# A minibinder against a Vagococcus resolvase HTH domain-containing protein

The target is a resolvase HTH domain-containing protein from Vagococcus, possibly just one domain of it.

Target sequence: MLIGFVRDNTKETALTKVCDVVIEHDEHRSIVDDLVSFVEKYHEHQLILPSNYELKIQLVQLLPVLEKAHDYQIIINFSDKQLFPLMSAEEHFTYLLRLARQEKSVMSHRSKDAITELKEQGKPIGRPTITEDLMQRIKVLYHERGHSIRDVSAICEVSVGTVHKYATGTSSAS

Starting binder sequence: NRLSAKDERRVIAQAQAVIRFLRRKGAKRLTPTINVADWIAIVDIDGEEEDGSTIRIRFIPKFPN

Co-folded model of the target and the binder:
């Protein structure tokens, strides 16, 4: 089957007309975590995604999704290749995977440089305690920005268990 | 507004096939909803994954000419 993924089925999408079935994003998960699960569950089928623009995430955030597909030795088709309409699906997937890997490496170096600069200024380097501000930042990164649990853990420098607790745990609003 | 009896059977058969597929993937409590407009039929299937999360699927039934 050709299986698609969308953020929101309430609007007509080109994917619904092309695919055999379209799976809607589960709002209780980040878009990236849901996409990793989508690849894991349906990797035996042909998979098609909207662009990272339509998913409202950065290309580097797709890296866990692209790596999962790569680990299964499959490609992901994109309904909109944006600036690369003449690339084959395989060429386009490989290109995006390489770009996402490169951007991840750049971000890693910039984070190290920022820490070195803070140490040179004599500013404290430490993990924040579990405060209201940290909990809110975890929720924003996970739900609004769509980062995976693992990426939020790395960004906030807390355990994946802590991220899971505050991103997917009970809020007073159900 | 209304599908022919033949097209209605095709929609039901296609929805049943998708439900069987989703059950093989572990989904449960699968509820199909068929919406017919002048130009297209749309099937939505709502259900539950094994971990209690929601699954929502949409497709447009195929009608050969």

Nothing here was measured: all structures and outcomes are computed predictions.

## The binder's loops and the ends of its third strand

The first mutant is p.Asp51Phe, in a binder loop where the aspartate forms a salt bridge with the target's Arg29. This variant is predicted to be a far worse binder than the parent sequence, here the starting design. It has no reliable placement on the target. A phenyl ring cannot answer arginine's positive charge, so the lost bridge is the likely cause, though bulk may contribute.

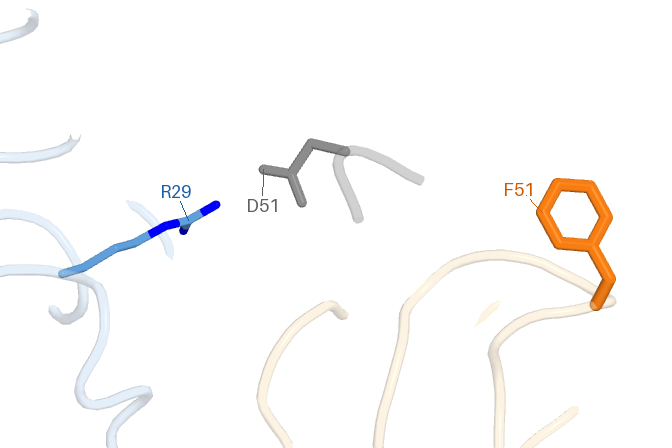
The p.Asp51Phe swap laid onto the parent's pose near target Arg29, with the old side chain gray, the new one orange and the target blue. These views use one predicted model apiece and draw its polar contacts as dashes; the text goes by what most predictions agree on, which may be fewer bonds.

Next, p.Glu49Pro comes with p.Ile60Met. Glu49, on the binder's second strand, pairs with target Lys41, while the loop residue Ile60 rests against target Thr16 and Lys17. The swaps yield a binder expected to grip much less firmly than the parent. The pose shifts, Pro49 only grazes Lys41, and Met60 keeps Lys17 but loses Thr16. I suspect the proline, which removes both a charge and a backbone NH from a strand, but the two effects cannot be separated.

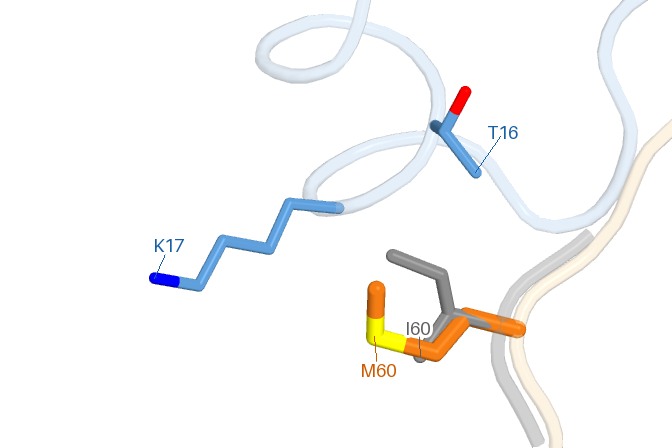
The p.Ile60Met swap beside target Thr16 and Lys17.

The following mutant combines p.Arg56Ala and p.Lys62Ile. Arg56, on the binder's third strand, lies against target Glu24 and hydrogen-bonds to it backbone to backbone; Lys62, in a loop, has no consistent partner. With these in place, the modelled binder falls far short of the parent. No convincing complex forms. Alanine could still make the backbone bond, so the long, positive side chain may be what is missed, although Ile62 could share the blame.

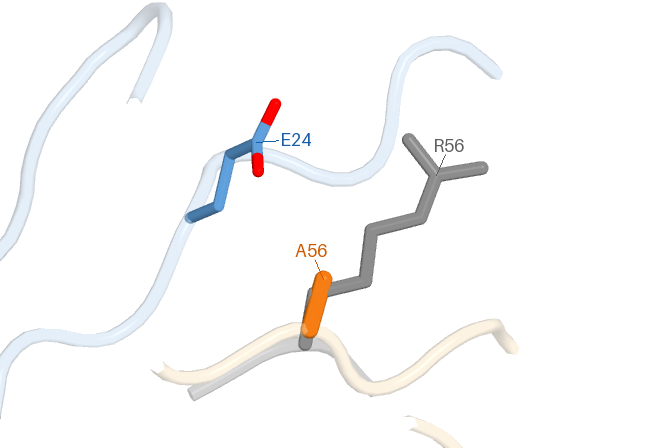
The p.Arg56Ala swap laid onto the parent's pose at target Glu24.

Then p.Ile60Leu changes the branching of the binder side chain that rests on target Thr16 and Lys17. Honestly, the prediction looks like a wash, and the parent stays. Leucine covers the same residues, and elsewhere binder Glu49 now packs against Lys41. The threonine methyl and lysine's hydrocarbon stem seem to accept either isomer.

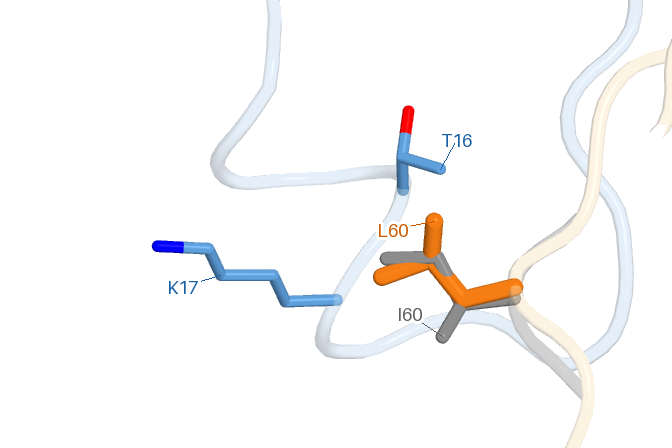
The p.Ile60Leu swap against target Thr16 and Lys17.

With p.Asp51Thr, a small, neutral, polar residue replaces the binder's partner for target Arg29. In the model, this variant is a much poorer binder than the parent. Its position on the target is unresolved. Threonine is close to aspartate in size, so bulk alone is unlikely to explain the phenylalanine result; the missing charge fits both.

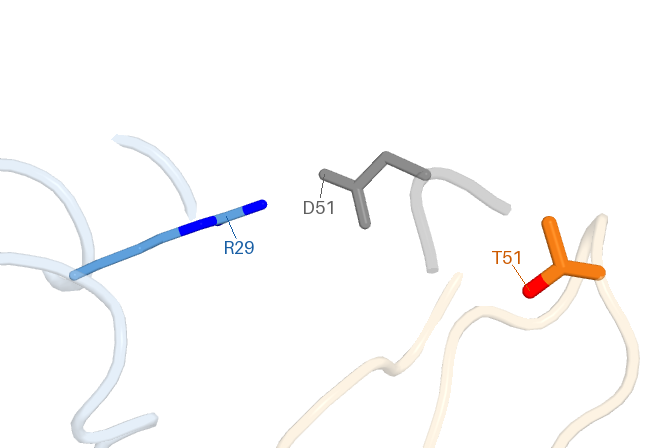
The p.Asp51Thr swap laid onto the parent's pose near target Arg29.

## The first helix and the strand pairing

The p.Val11Ala swap sits in the binder's first helix, where the valine makes no lasting contact with the target. It yields a binder predicted to hold on more firmly, and this becomes the parent sequence. Ala11 makes no steady contact either, so the interface does not explain the gain. Alanine suits a helix better than β-branched valine does, which might steady the fold.

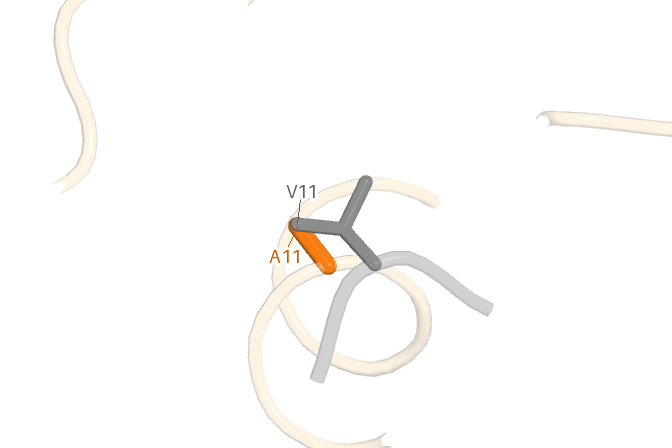
The p.Val11Ala swap, with no target residue close enough to draw.

On the binder's third strand, p.Ile57Gln is paired with p.Phe59Ile. Ile57 covers target Val21 and Ile23, and Phe59 also leans on Val21. With both in place, the binder is computed to underperform the parent badly. The model cannot dock it with any certainty. A polar amide probably sits poorly on this greasy stretch of target strand, and isoleucine offers less surface than phenylalanine; either could be responsible.

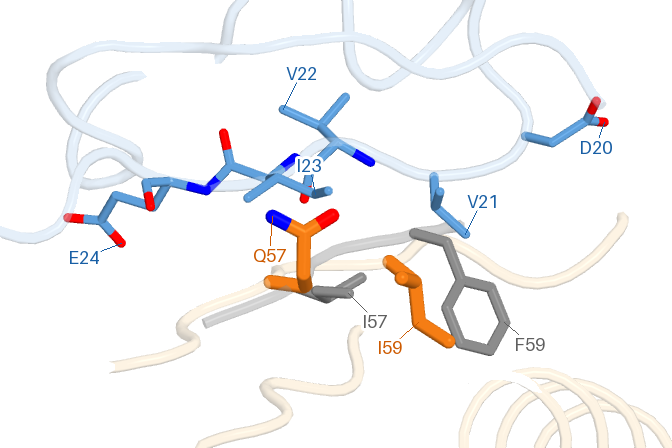
The p.Ile57Gln and p.Phe59Ile swaps laid onto the parent's pose along target Asp20 to Glu24.

Now take p.Phe21Val with p.Arg56Ser. Phe21 reaches from the binder's first helix to target Met1, Ile3, Tyr42 and His45. Arg56, in this parent, adds a salt bridge to its other contacts with target Glu24. Frankly, the prediction looks like a big step backward. There is no dependable pose. Valine is presumably too short to span the ring's site, and serine cannot pair with Glu24's charge, but neither swap is tested alone.

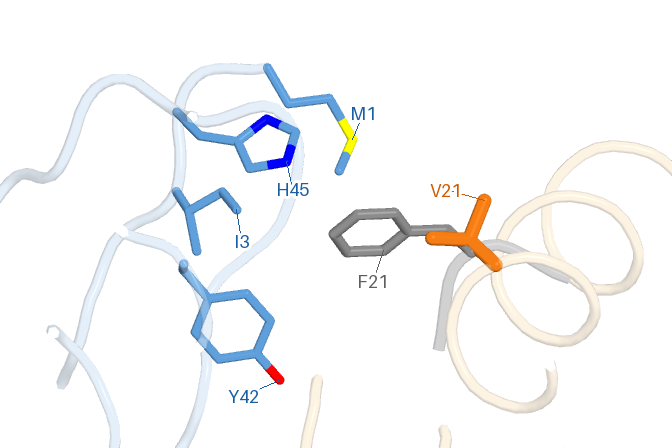
The p.Phe21Val swap laid onto the parent's pose among target Met1, Ile3, Tyr42 and His45.

The next mutant carries p.Arg58Ser and p.Phe59Met. Binder Arg58 hydrogen-bonds to the backbone of target Asn9, lies against Asn9 and Thr16, and pairs its own backbone with Val22; Phe59 sits on Val21. The variant is predicted to be a worse binder than the parent. Ser58 keeps the Val22 pairing and finds a hydrogen bond to Asn9, and Met59 still covers Val21. The packing on Asn9 and Thr16 is gone, which plausibly accounts for some of the loss, though giving up the ring may also cost something.

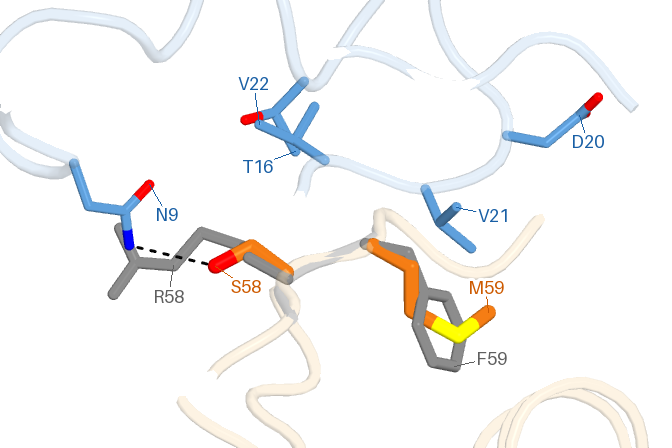
The p.Arg58Ser and p.Phe59Met swaps near target Asn9, Thr16, Val21 and Val22.

Another pair on this binder strand is p.Ser53Ile with p.Arg58Leu. Ser53 just brushes target Asp26 and Arg29, while Arg58 engages Asn9, Thr16 and Val22. The resulting binder has a far weaker predicted grip than the parent. It settles into no clear position. Leucine's side chain cannot hydrogen-bond to Asn9, and isoleucine brings hydrocarbon into charged surroundings, so both are plausible culprits.

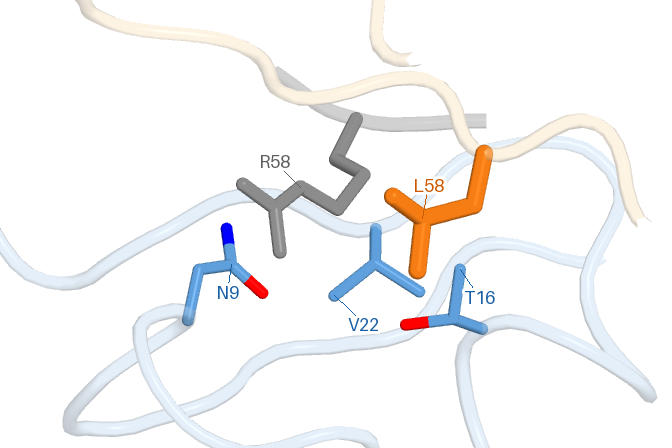
The p.Arg58Leu swap laid onto the parent's pose near target Asn9, Thr16 and Val22.

## Around the target's Arg29 and Lys41

Back in the binder loop, p.Asp51Gly removes the side chain that bridges to target Arg29. With glycine in place, the binder is expected to lag far behind the parent. Again the placement is uncertain. Large, small and absent side chains have now fared alike, and their shared lack of a carboxylate is the simplest explanation.

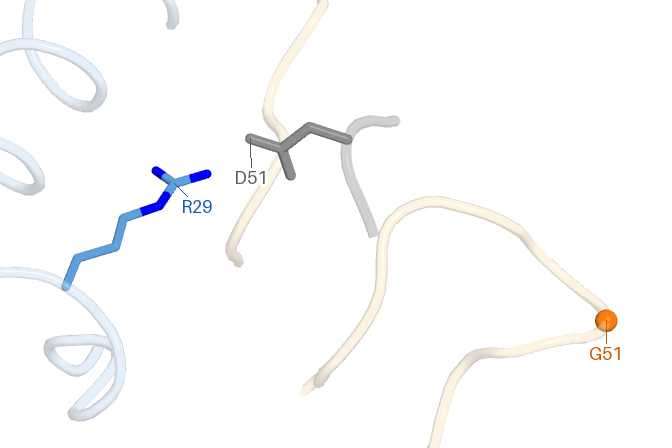
The p.Asp51Gly swap laid onto the parent's pose near target Arg29.

The p.Lys25Trp swap is in the binder's first helix. The lysine hydrogen-bonds to the backbone of target Lys41, lies along Tyr42 and forms a salt bridge with Glu44. Honestly, this mutant looks like a major setback in the model. Trp25 packs against Lys41, but the hydrogen bond, the bridge and the Tyr42 contact all disappear. This end of the target helix seems to suit a flexible chain with a positive tip better than a broad ring.

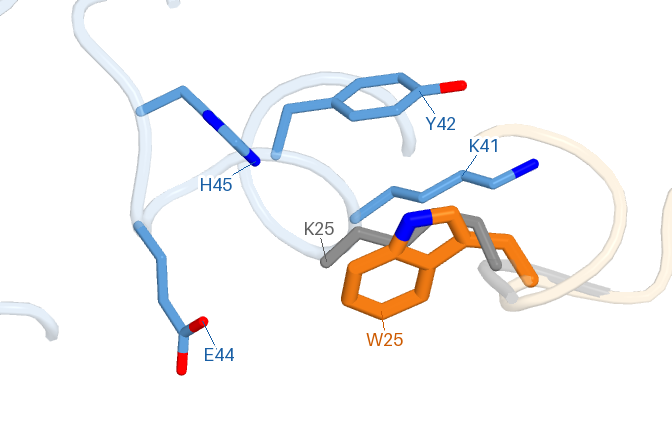
The p.Lys25Trp swap beside target Lys41, Tyr42, Glu44 and His45.

Next, p.Asp51Gly returns alongside p.Ser53His, changing both the binder's bridge to target Arg29 and the serine that skims Asp26 and Arg29. This variant is predicted to bind far more weakly than the parent. No trustworthy complex emerges. Glycine did comparable damage alone, so we learn only that histidine does not rescue it.

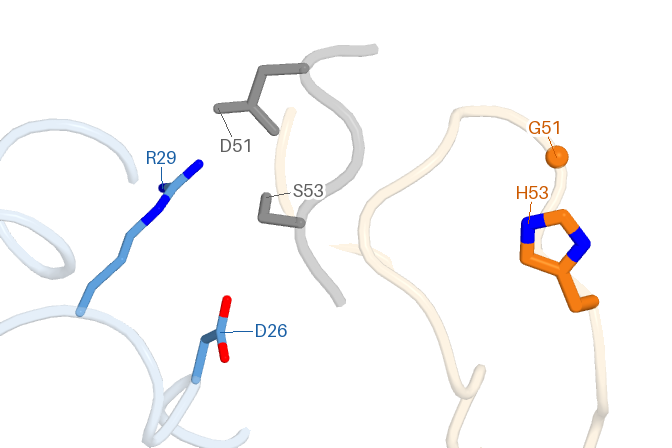
The p.Ser53His and p.Asp51Gly swaps laid onto the parent's pose near target Asp26 and Arg29.

Then p.Ser53Glu is combined with p.Arg58Gln, replacing the binder's light touch on target Asp26 and Arg29 and its arginine at Asn9 and Thr16. They yield a binder whose computed hold is much looser than the parent's. Its pose is ill defined. Glutamate might be repelled by Asp26 despite the nearby Arg29, and glutamine lacks arginine's reach and charge. Every mutant without Arg58 has lost ground, though always with a second swap.

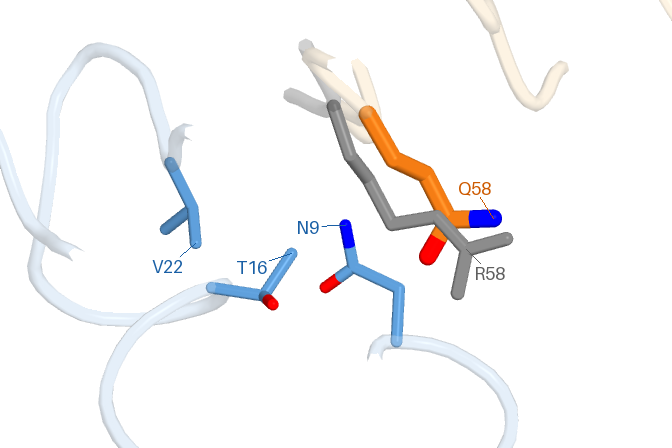
The p.Arg58Gln swap laid onto the parent's pose near target Asn9, Thr16 and Val22.

The single swap p.Ser53Arg puts a long, positive side chain where the binder's serine hardly reaches target Asp26 and Arg29. With it in place, the binder is predicted to outbind the parent, and it is carried forward. Arg53 forms a salt bridge with target Asp34, hydrogen-bonds to the Glu24 backbone, and packs against Asp26 and Arg29. Elsewhere, binder Glu49 gains a hydrogen bond to Tyr42, and Asp51 a bridge to Lys41. These gains apparently outweigh the arginine's closeness to the like charges of Arg29 and Lys41.

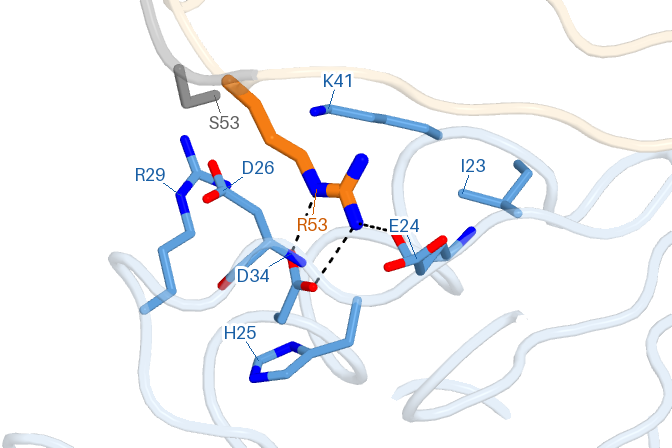
The p.Ser53Arg swap among target Glu24, Asp26, Arg29, Asp34 and Lys41.

## The target's Val21, Ile23 and Tyr42

Now p.Leu22Phe comes with p.Ile57Val. Leu22, in the binder's first helix, only glances off target Tyr42, while Ile57 covers Val21 and Ile23 from the third strand. This mutant looks like an improvement in the prediction, and it becomes the parent sequence. Phe22 packs against Val21, Ile23 and Tyr42, while Val57 retains only Val21. A salt bridge that the previous parent had between binder Lys62 and target Asp20 is lost. The smaller valine may make room for the ring to take over Ile23, so the credit belongs to the pair.

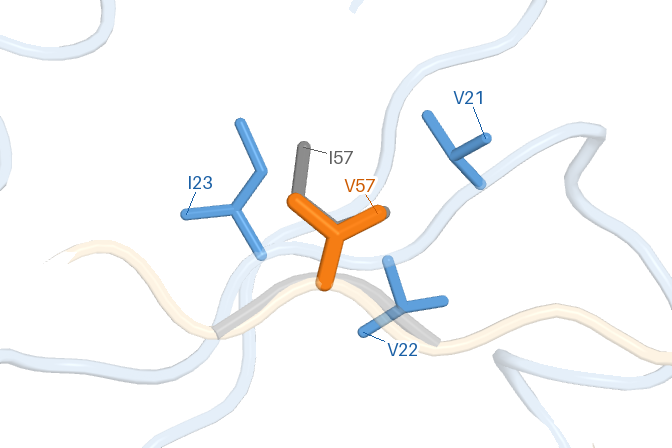
The p.Ile57Val swap beside target Val21, Val22 and Ile23.

The p.Lys25Ser and p.Glu49Trp swaps both face the same target helix. Binder Lys25 engages the Lys41 backbone, Tyr42 and Glu44; Glu49 packs against and bridges to Lys41, and hydrogen-bonds to Tyr42. The variant is predicted to be a far poorer binder than the parent, which is kept. Both new residues make only faint contact with Lys41 and Tyr42. Binder Asp51 loses its bridges to Arg29 and Lys41, and Arg53 loses its bond to the Glu24 backbone while gaining a bridge to Asp26. The polar contacts here probably support one another, so the disruption spreads.

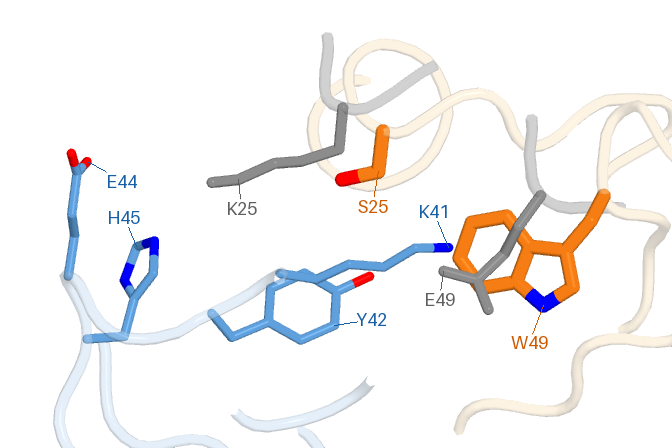
The p.Lys25Ser and p.Glu49Trp swaps near target Lys41, Tyr42, Glu44 and His45.

## What this target wants

The best design carries p.Val11Ala, p.Leu22Phe, p.Ser53Arg and p.Ile57Val. It is predicted to bind far better than the starting design, with a confidently modelled interface.

Final binder sequence: NRLSAKDERRAIAQAQAVIRFFRRKGAKRLTPTINVADWIAIVDIDGEEEDGRTIRVRFIPKFPN

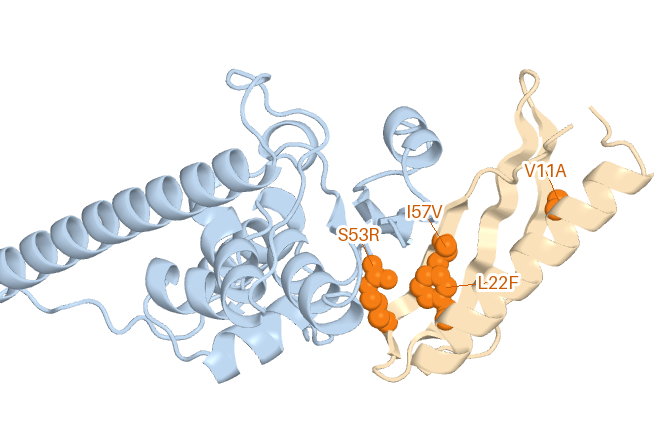
The final complex, with the target pale blue, the binder pale orange and the side chains that differ from the start as orange spheres.

The predictions favor a binder strand that pairs with the target's strand, through the backbones of binder Arg56 and Arg58 to target Glu24 and Val22. Beside that pairing they favor hydrophobic cover: binder Val18, Phe22, Val57 and Phe59 on Val21, with Phe22 extending to Ile23 and Tyr42, and Phe21 spanning Met1, Ile3, Tyr42 and His45. At binder position 60, isoleucine and leucine serve about equally against Thr16 and Lys17.

Around this patch, they favor matched charges. Single swaps support binder Asp51 facing Arg29, Lys25 reaching Glu44 and the Lys41 backbone, and Arg53 reaching Asp34. Evidence for keeping Glu49 at Lys41, the arginines at 56 and 58, and the rings at 21 and 59 comes only from paired swaps and is less certain.

What the predictions disfavor is neutralizing position 51 or trading Lys25 for a bulky ring, and probably also putting proline in the second strand or a polar side chain over Val21 and Ile23. The interface gains they favor come from lengthening side chains that only just reach the target, with chemistry suited to what lies beyond, while leaving the salt bridges around Arg29 and Lys41 intact.